Designing a helical minibinder against a zinc-finger domain

The target is the transposase IS204/IS1001/IS1096/IS1165 zinc-finger domain-containing protein from Streptomycetaceae.

Target sequence: MRFTTVLKSLVGCEQAVPEDAWFDEEAQVMVVAVRPRSRARRRCGICRSRCPRFDAGAGRRRWRHLDAVGLQLFLEADAPRVSCERHGVVVAAVPWARLRFPRGAEGCRT

Starting binder, the first parent: HSERQRKFILEFSRYMLEILKERAEKGKSKELEEIVKIFESLEKELMELAEKDPEKFLKIFNKMLKIYIKVMKSQ

The predicted pose of the binder on its target:
Amino acid sequence: MRFTTVLKSLVGCEQAVPEDAWFDEEAQVMVVAVRPRSRARRRCGICRSRCPRFDAGAGRRRWRHLDAVGLQLFLEADAPRVSCERHGVVVAAVPWARLRFPRGAEGCRT
Amino acid sequence: HSERQRKFILEFSRYMLEILKERAEKGKSKELEEIVKIFESLEKELMELAEKDPEKFLKIFNKMLKIYIKVMKSQ
């Protein structure tokens, strides 16, 4: 059993592949590094249409992931930009981004 | 196992135990009290195995994590 296999339960998003995890001493948060599976890559962050990659964007970004009392867990990944025919250059969609609607969902889109 | 991965596991397990204790005390739940006792035993075993048996170390953490996630989702 590998460490990344154990992390799958924590990430809970099929389209997010865990790569590593650590405790960020400065931020006092738990961090899990992930990458999207290939079929979730290179999609417009607005309309989710597949589009070509534009650049690496602003580098890595963190998304708050678990909503447990007192738990500060983040997913960390690259945040590249894509060139969408409708929306221009935008940050690519990620499969673990939370929906803003109050449905009880915890923010994974597959 | 890297030392960083072991530190993550130990810190996360301690954190899970702290949250479970707080919820058991607040909610006065016998089920949570029993889960806390299980976690205390598993944490002790986890600390004993940290560098001695990496495979069992990971299996124990995985067990704790799955129980924790199930408990937190039921709240």
């Amino acid at each position: 059993m590998r460490f990344t296999t154990v992390l799958k339960s924590l990430v809970g998003c099929e389209q997010a592949v865990p790569e590593d995890a650590w405790f960020d001493e400065e931020a006092q948060v738990m961090v899990v590094a992930v990458r999207p599976r290939s079929r979730a890559r290179r999609r417009c962050g607005i309309c989710r249409s597949r589009c070509p990659r534009f650049d690496a964007g602003a580098g890595r970004r963190r998304w708050r992931h678990l909503d447990a009392v007192g738990l500060q867990l983040f997913l960390e990944a690259d945040a590249p930009r894509v060139s969408c025919e409708r929306h221009g250059v935008v940050v690519a969609a990620v499969p673990w981004a939370r929906l803003r609607f109050p449905r009880g969902a915890e923010g994974c889109r597959t | 196992h890297s030392e960083r991965q072991r530190k993550f596991i130990l810190e996360f397990s301690r954190y899970m135990l702290e949250i479970l204790k707080e919820r058991a005390e607040k909610g006065k739940s016998k089920e949570l009290e029993e889960i806390v006792k299980i976690f205390e035993s598993l944490e002790k075993e986890l600390m004993e195995l940290a560098e001695k048996d990496p495979e069992k170390f990971l299996k124990i953490f995985n067990k704790m994590l799955k129980i924790y996630i199930k408990v937190m989702k039921s709240q």

Every structure and every binding effect described here was computed, not measured in a laboratory.

The first design carried three substitutions, F8L, F12Y and K66A. In the parent, F8 on the binder's first helix touched the target's F3, A21, W22 and M30. F12, one turn further along, touched L10, M30 and L71, while K66 on the third helix only grazed S9. The combination is computed to be unfavorable, and the parent was kept. The model gave no trustworthy placement for the new side chains, so their contacts cannot be read. One plausible factor is the loss of the aromatic ring at position 8, though three changes made together cannot be separated.

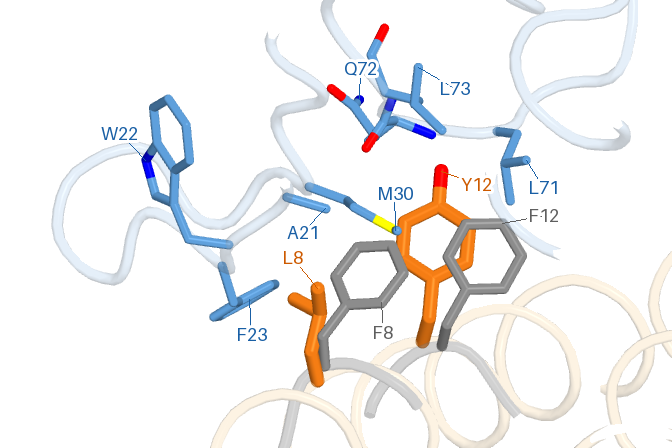
Close-up of F8L and F12Y, with the old side chains in gray, the new ones in orange, and target residues including A21, W22, M30 and L71 in blue. In every panel, a dashed line is a polar contact in that particular model; the discussion ignores those that don't recur across predictions.

The next design changed position 8 alone, F8Y. The parent's F8 sat against F3 on a target helix and A21, W22 and M30 on the strands, an almost entirely greasy setting. Tyrosine keeps the ring and adds a hydroxyl group. By the score this design is far inferior, so F8 stayed. No reliable pose came with it, but the likely problem is a polar group brought into a place that offers mostly hydrophobic neighbors.

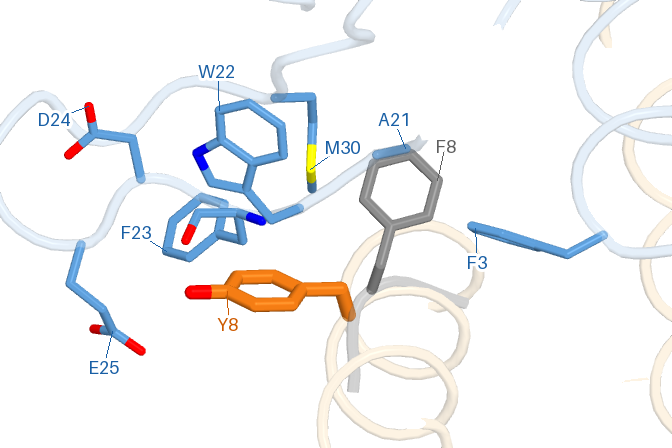
Close-up of F8Y, laid onto the earlier design's pose, with target residues F3, A21, W22 and M30.

Position 8 was then tested with F8I, which is hydrophobic but has no ring. The residue being replaced was the same F8, with the same four target neighbors. The substitution is computed to be strongly unfavorable, and the parent did not change. Again the new contacts could not be placed with confidence. Isoleucine is smaller than phenylalanine and not aromatic, so it probably fills the space beside W22 and M30 less well.

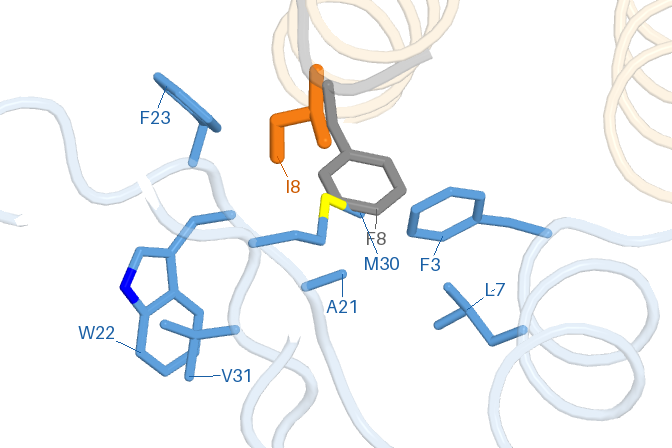
Close-up of F8I, with target residues F3, A21, W22 and M30.

A design with R4E, I19M and N62L followed. R4, near the start of helix 1, formed a salt bridge with the target's D20 and lay against W22. I19, at the far end of that helix, brushed the loop residues V69, G70 and L71. N62 on helix 3 touched M1 and V6. The trio is inferior by the score and was dropped. Its interface was not predicted clearly enough to list contacts. R4E puts a negative charge where a positive one had faced D20, which may well have hurt, but the shares of the other two are unknown.

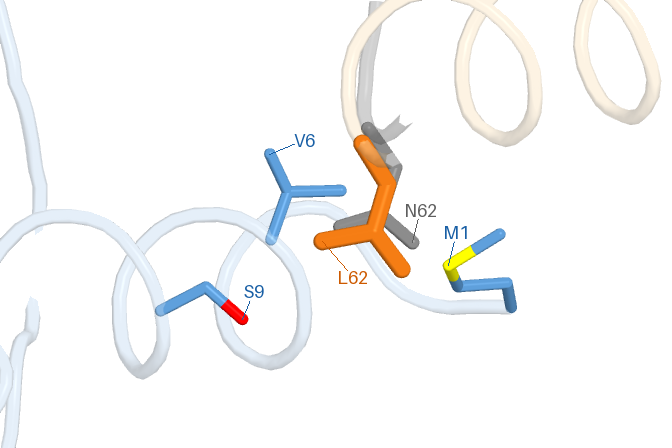
Close-up of N62L, with target residues M1, V6 and S9.

Next came R4W, Q5V and I19L together. R4 again supplied the salt bridge to D20 and the contact with W22, Q5 rested on F3, and I19 made only slight contact with the V69 to L71 loop. This design is far inferior by the score, and the parent remained in place. The model could not settle the new side chains. Tryptophan might have suited W22, but it cannot replace the charge that R4 offered D20, and that loss is a reasonable suspect among the three changes.

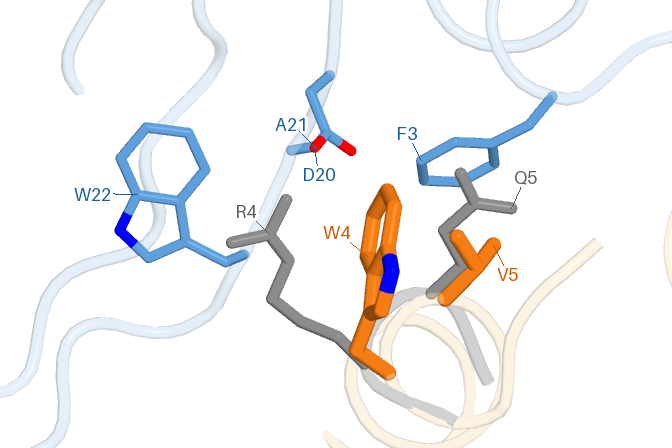
Close-up of R4W and Q5V, laid onto the earlier design's pose, with target residues F3, D20, A21 and W22.

Q5W was then made by itself. Q5 is a mid-sized polar residue on helix 1 that lay against the target's F3. The substitution is computed to be strongly unfavorable, and glutamine was retained. No dependable contacts were predicted for W5. An aromatic partner for F3 sounds attractive, but tryptophan is much bulkier than glutamine, and the likeliest explanation is that the space here does not accommodate it.

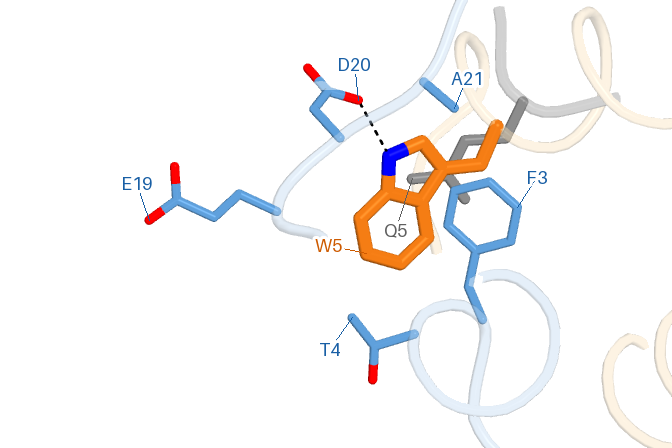
Close-up of Q5W, with target residues F3, D20 and A21.

The following design held one substitution on helix 3, N62R. N62 touched M1, at the start of the target chain, and V6 on a target helix. The result is inferior by the score, and N62 stayed. Here the pose was readable: R62 still touched both M1 and V6. Elsewhere, L58 gained contact with M1 and M72 with V69, I69 lost S9, and the binder's E11 came close to the target's E25, which has the same charge. That last change may have contributed, but the contacts at position 62 itself do not explain the drop.

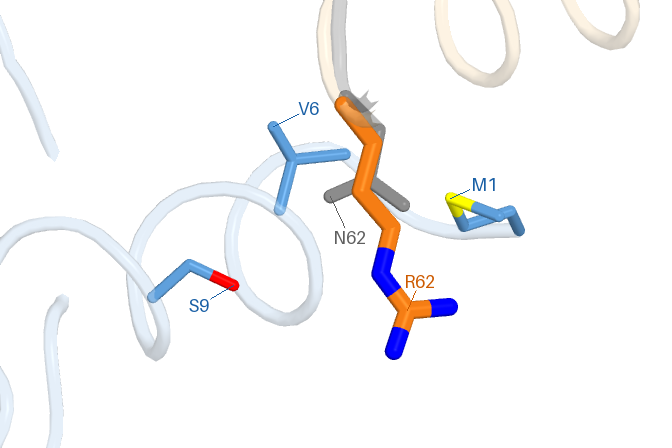
Close-up of N62R, with target residues M1, V6 and S9.

E11R, L58E and Y68F were combined next. E11 on helix 1 had slight contact with M30. L58 on helix 3 covered R2, F3 and V6, and Y68 near the end of that helix skimmed A68 and L71. The combination is computed to be unfavorable and was not kept. No trustworthy pose resulted. L58E swaps a greasy side chain for a charged one beside F3 and V6, a probable cost, though this design alone cannot prove it.

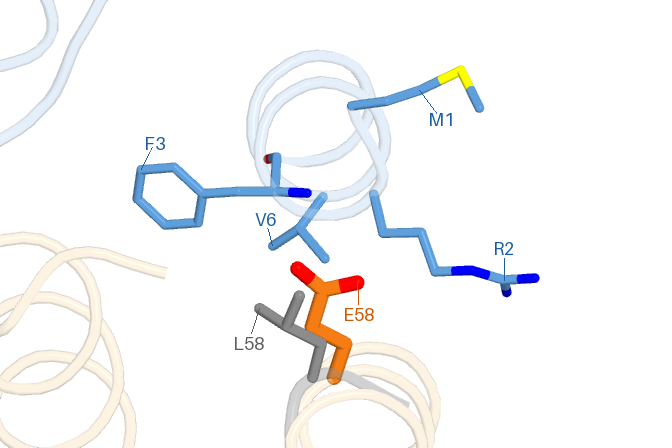
Close-up of L58E, with target residues M1, R2, F3 and V6.

Another triple followed: I9E, Y15H and Y68H. I9 rested on F3, Y15 lay against L71, and Y68 made faint contact with A68 and L71. By the score the design is inferior, so the parent went on unchanged. The new contacts could not be assigned. All three changes replaced largely hydrophobic surface with more polar groups, I9E most sharply, and that shared trend is the safest inference.

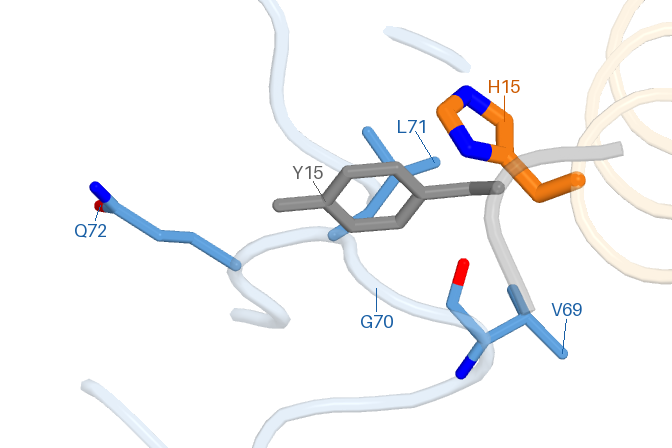
Close-up of Y15H, with target residues V69, G70, L71 and Q72.

The next design joined Q5I, I19K and K66T. Q5 touched F3, I19 grazed the V69 to L71 loop, and K66 was on the fringe near S9. This set is computed to be unfavorable, and none of it was carried forward. The interface was again too uncertain to describe. Q5I gives up the polar end of glutamine and I19K puts a charge among greasy loop residues; either could matter, and the data do not say which.

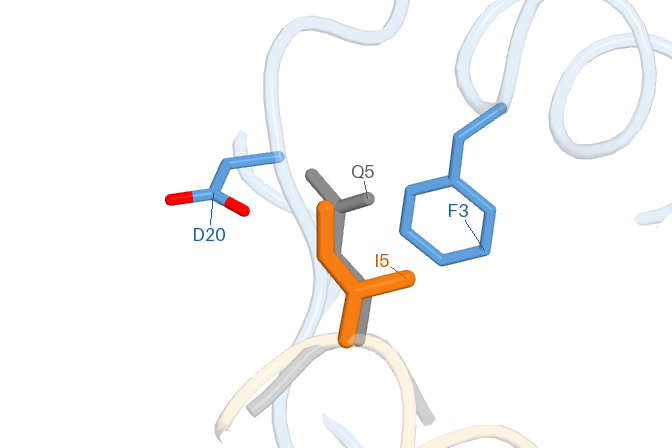
Close-up of Q5I, with target residues F3 and D20.

R4A, F12W and K66N came together after that. R4 held the salt bridge to D20 and touched W22, F12 sat among L10, M30 and L71, and K66 stood at the edge by S9. The design is far inferior by the score, and the parent was retained. No clear contacts were predicted. Alanine removes both the charge and the reach of R4, which probably weakened that end of the interface, while the effect of a larger ring at position 12 remains unisolated.

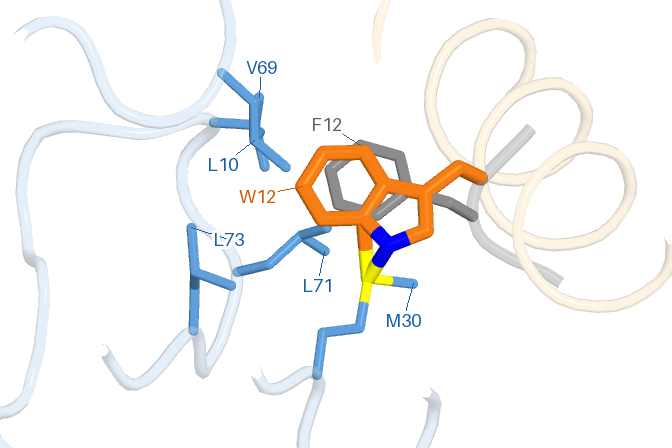
Close-up of F12W, with target residues L10, M30, V69 and L71.

L58E was then tried without companions. The leucine covered R2, F3 and V6. The target's R2 could in principle welcome a negative charge, while F3 and V6 would not. The substitution is computed to be strongly unfavorable, so L58 stayed. Its new contacts were not resolved, but this time the penalty belongs to one change, and it suggests that hydrophobic cover of F3 and V6 outweighs any attraction to R2.

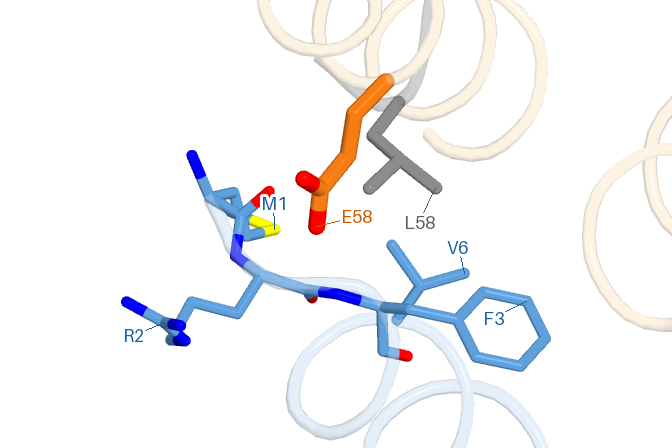
Close-up of L58E alone, with target residues M1, R2, F3 and V6.

A gentler change came next, I9L, which swapped one greasy side chain for another of equal size. I9 had rested on F3. The score puts this design level with the parent, so it was not adopted. L9 also touched F3. Around it, L58 gained M1, Y68 gained L71 and the side chain of Y15 hydrogen-bonded to the backbone of Q72, while R4 lost W22, N62 lost V6 and I69 lost S9. Those gains and losses may roughly cancel.

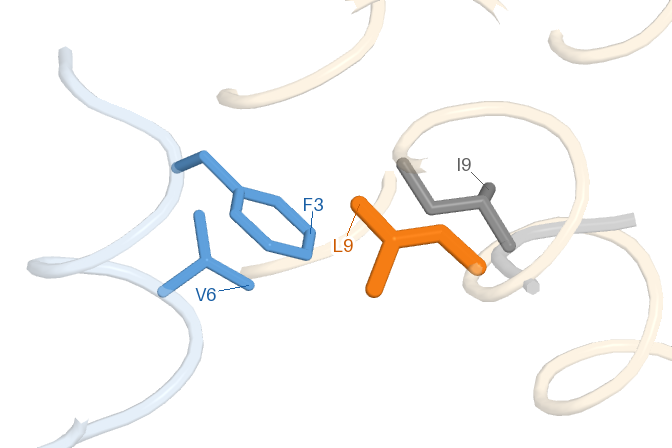
Close-up of I9L, with target residues F3 and V6.

Y15K changed a single residue in the middle of helix 1, where the tyrosine had lain against L71. It is computed to be strongly favorable, far superior to the parent, and so became the new parent. K15 touched both M30 and L71. I19 also gained contact with G70, and M72 with V69. Lysine has a long, flexible carbon chain, which can probably lie along hydrophobic residues while its charged end stays in water.

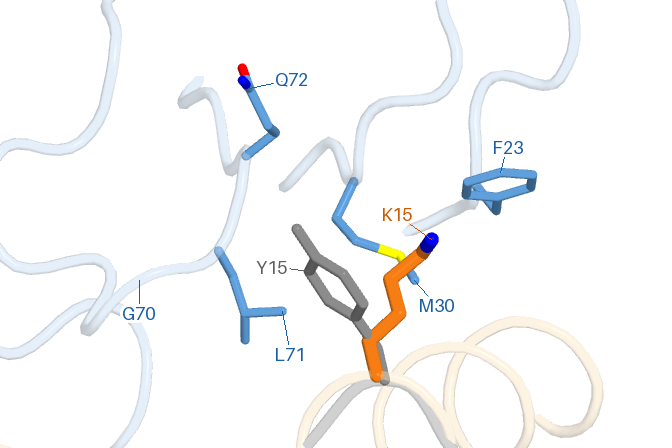
Close-up of Y15K, with target residues M30, G70 and L71.

On that new parent, E11M, N62R and K73R were introduced together. E11 now touched F23 on a target strand, N62 touched M1 and V6, and K73, near the binder's end, had no steady contact. The design is superior by the score, and all three substitutions were carried forward. M11 touched F23 and M30, R62 kept M1 and V6, and R73 remained free. Q5 gained a hydrogen bond to D20, and F12 moved from L71 to A68 and V69, while K7 lost its salt bridge with E25 and F8 lost L7. Replacing a charged residue with a greasy one beside F23 and M30 is a sensible reason, but the gain belongs to the set.

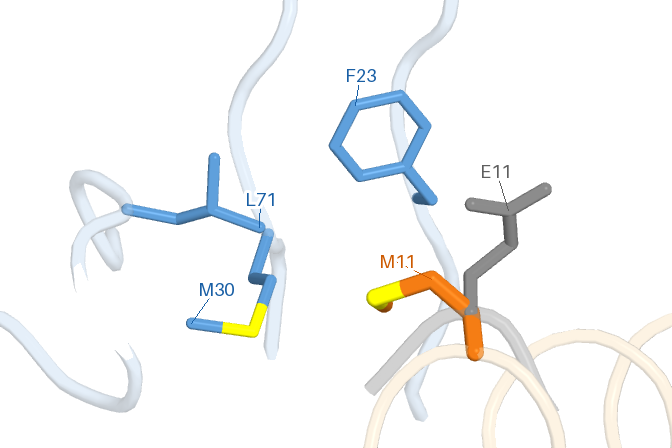
Close-up of E11M, with target residues F23, M30 and L71.

Q5H, I38E and E55D were then added to the updated parent. Q5 touched F3 and hydrogen-bonded to D20, I38 on helix 2 was away from the target, and E55 on helix 3 hardly met M1. The trio is computed to be unfavorable and was discarded. H5 kept both the F3 contact and the hydrogen bond, and the side chain of D55 hydrogen-bonded to the backbone of M1. However, R4 lost W22, F8 lost L10 and M11 lost M30. This erosion of hydrophobic contact on helix 1 may outweigh the polar gains.

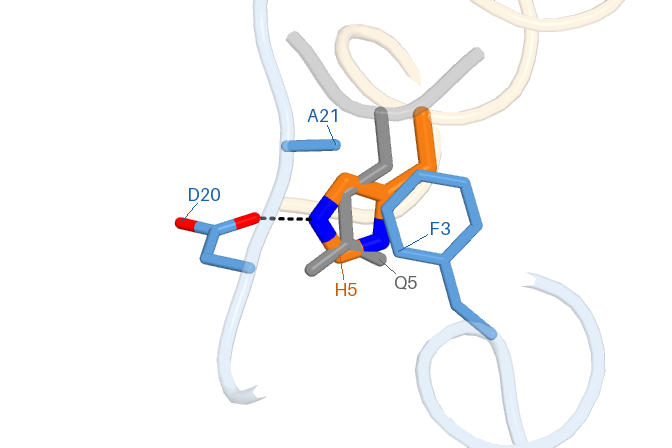
Close-up of Q5H, with target residues F3, D20 and A21.

L65I was a single, conservative change on helix 3, where L65 rested on S9. The design is inferior by the score, and leucine was kept. I65 made only light contact with V6 and S9. The two side chains are equally large and equally greasy, so the difference probably lies in shape, with the branched isoleucine fitting less closely.

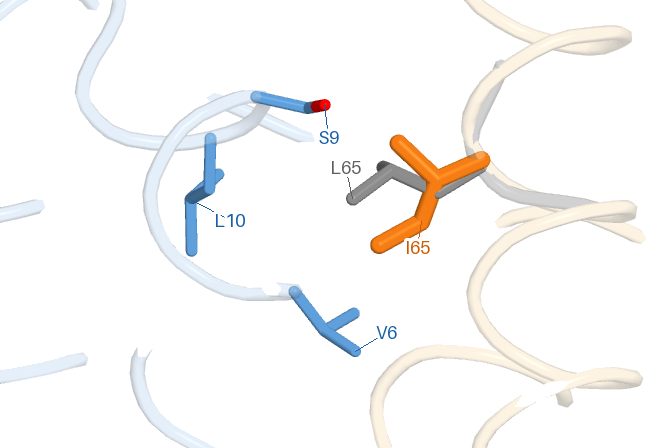
Close-up of L65I, with target residues V6, S9 and L10.

R4H, M16R and L58Y formed the next design. R4 had its salt bridge to D20 and its contact with W22, M16 just reached V69, and L58 covered M1, R2 and F3. The combination is far inferior by the score, and the parent stood. H4 hydrogen-bonded to D20 and still met W22, R16 reached L71, and Y58 touched M1, F3 and V6. Yet the whole pose shifted: M11 lost M30, and F12 lost A68 and V69, although K7 regained its salt bridge with E25. The disturbed hydrophobic contacts are a likely cause, with no single substitution to blame.

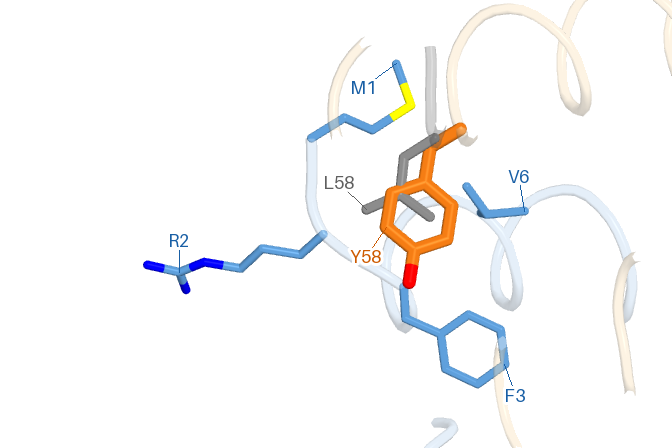
Close-up of L58Y, with target residues M1, R2, F3 and V6.

The best design overall is therefore the starting binder with Y15K, E11M, N62R and K73R, and it is computed to be far superior to the start.

Final binder sequence: HSERQRKFILMFSRKMLEILKERAEKGKSKELEEIVKIFESLEKELMELAEKDPEKFLKIFRKMLKIYIKVMRSQ

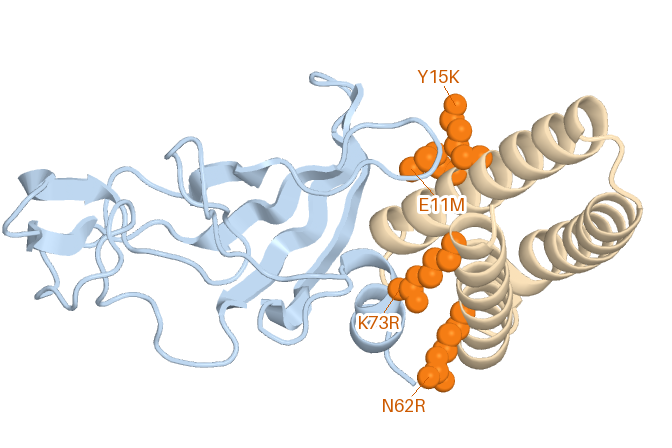
The whole final complex, with the target in pale blue, the binder in pale orange, and the side chains that differ from the start as orange spheres.

What the predictions favor for this target is a largely hydrophobic face on helices 1 and 3, with charge placed at a few points. F8 is the clearest anchor. Against F3, L10, A21, W22 and M30 they favor phenylalanine itself, since tyrosine and isoleucine each did far worse alone. L58 should be greasy, because glutamate there was heavily penalized by itself. L65 is better as leucine than isoleucine, whereas position 9 appears to accept either one against F3.

Polar residues have their places too. Lysine at position 15 is the best-supported improvement, because it was tested alone. Q5 should not become tryptophan; valine, isoleucine and histidine also appeared only in losing designs, but always with companions. Keeping arginine at position 4, opposite D20 and beside W22, is prudent for the same reason: every replacement lost, though none was tried by itself. F12 likewise has no tested replacement that helped, and none that was isolated.

Methionine at position 11 suits F23 and M30 on plain chemical grounds, but it arrived with N62R and K73R, so its own share is unknown. N62R lost when made alone on the starting binder, so it should not be taken as a general improvement. Above all, the predictions advise against putting acids or extra polar groups where the binder meets F3, V6, W22 and M30, and against judging a substitution only by the contacts it makes itself, since several losing designs kept those and lost others nearby.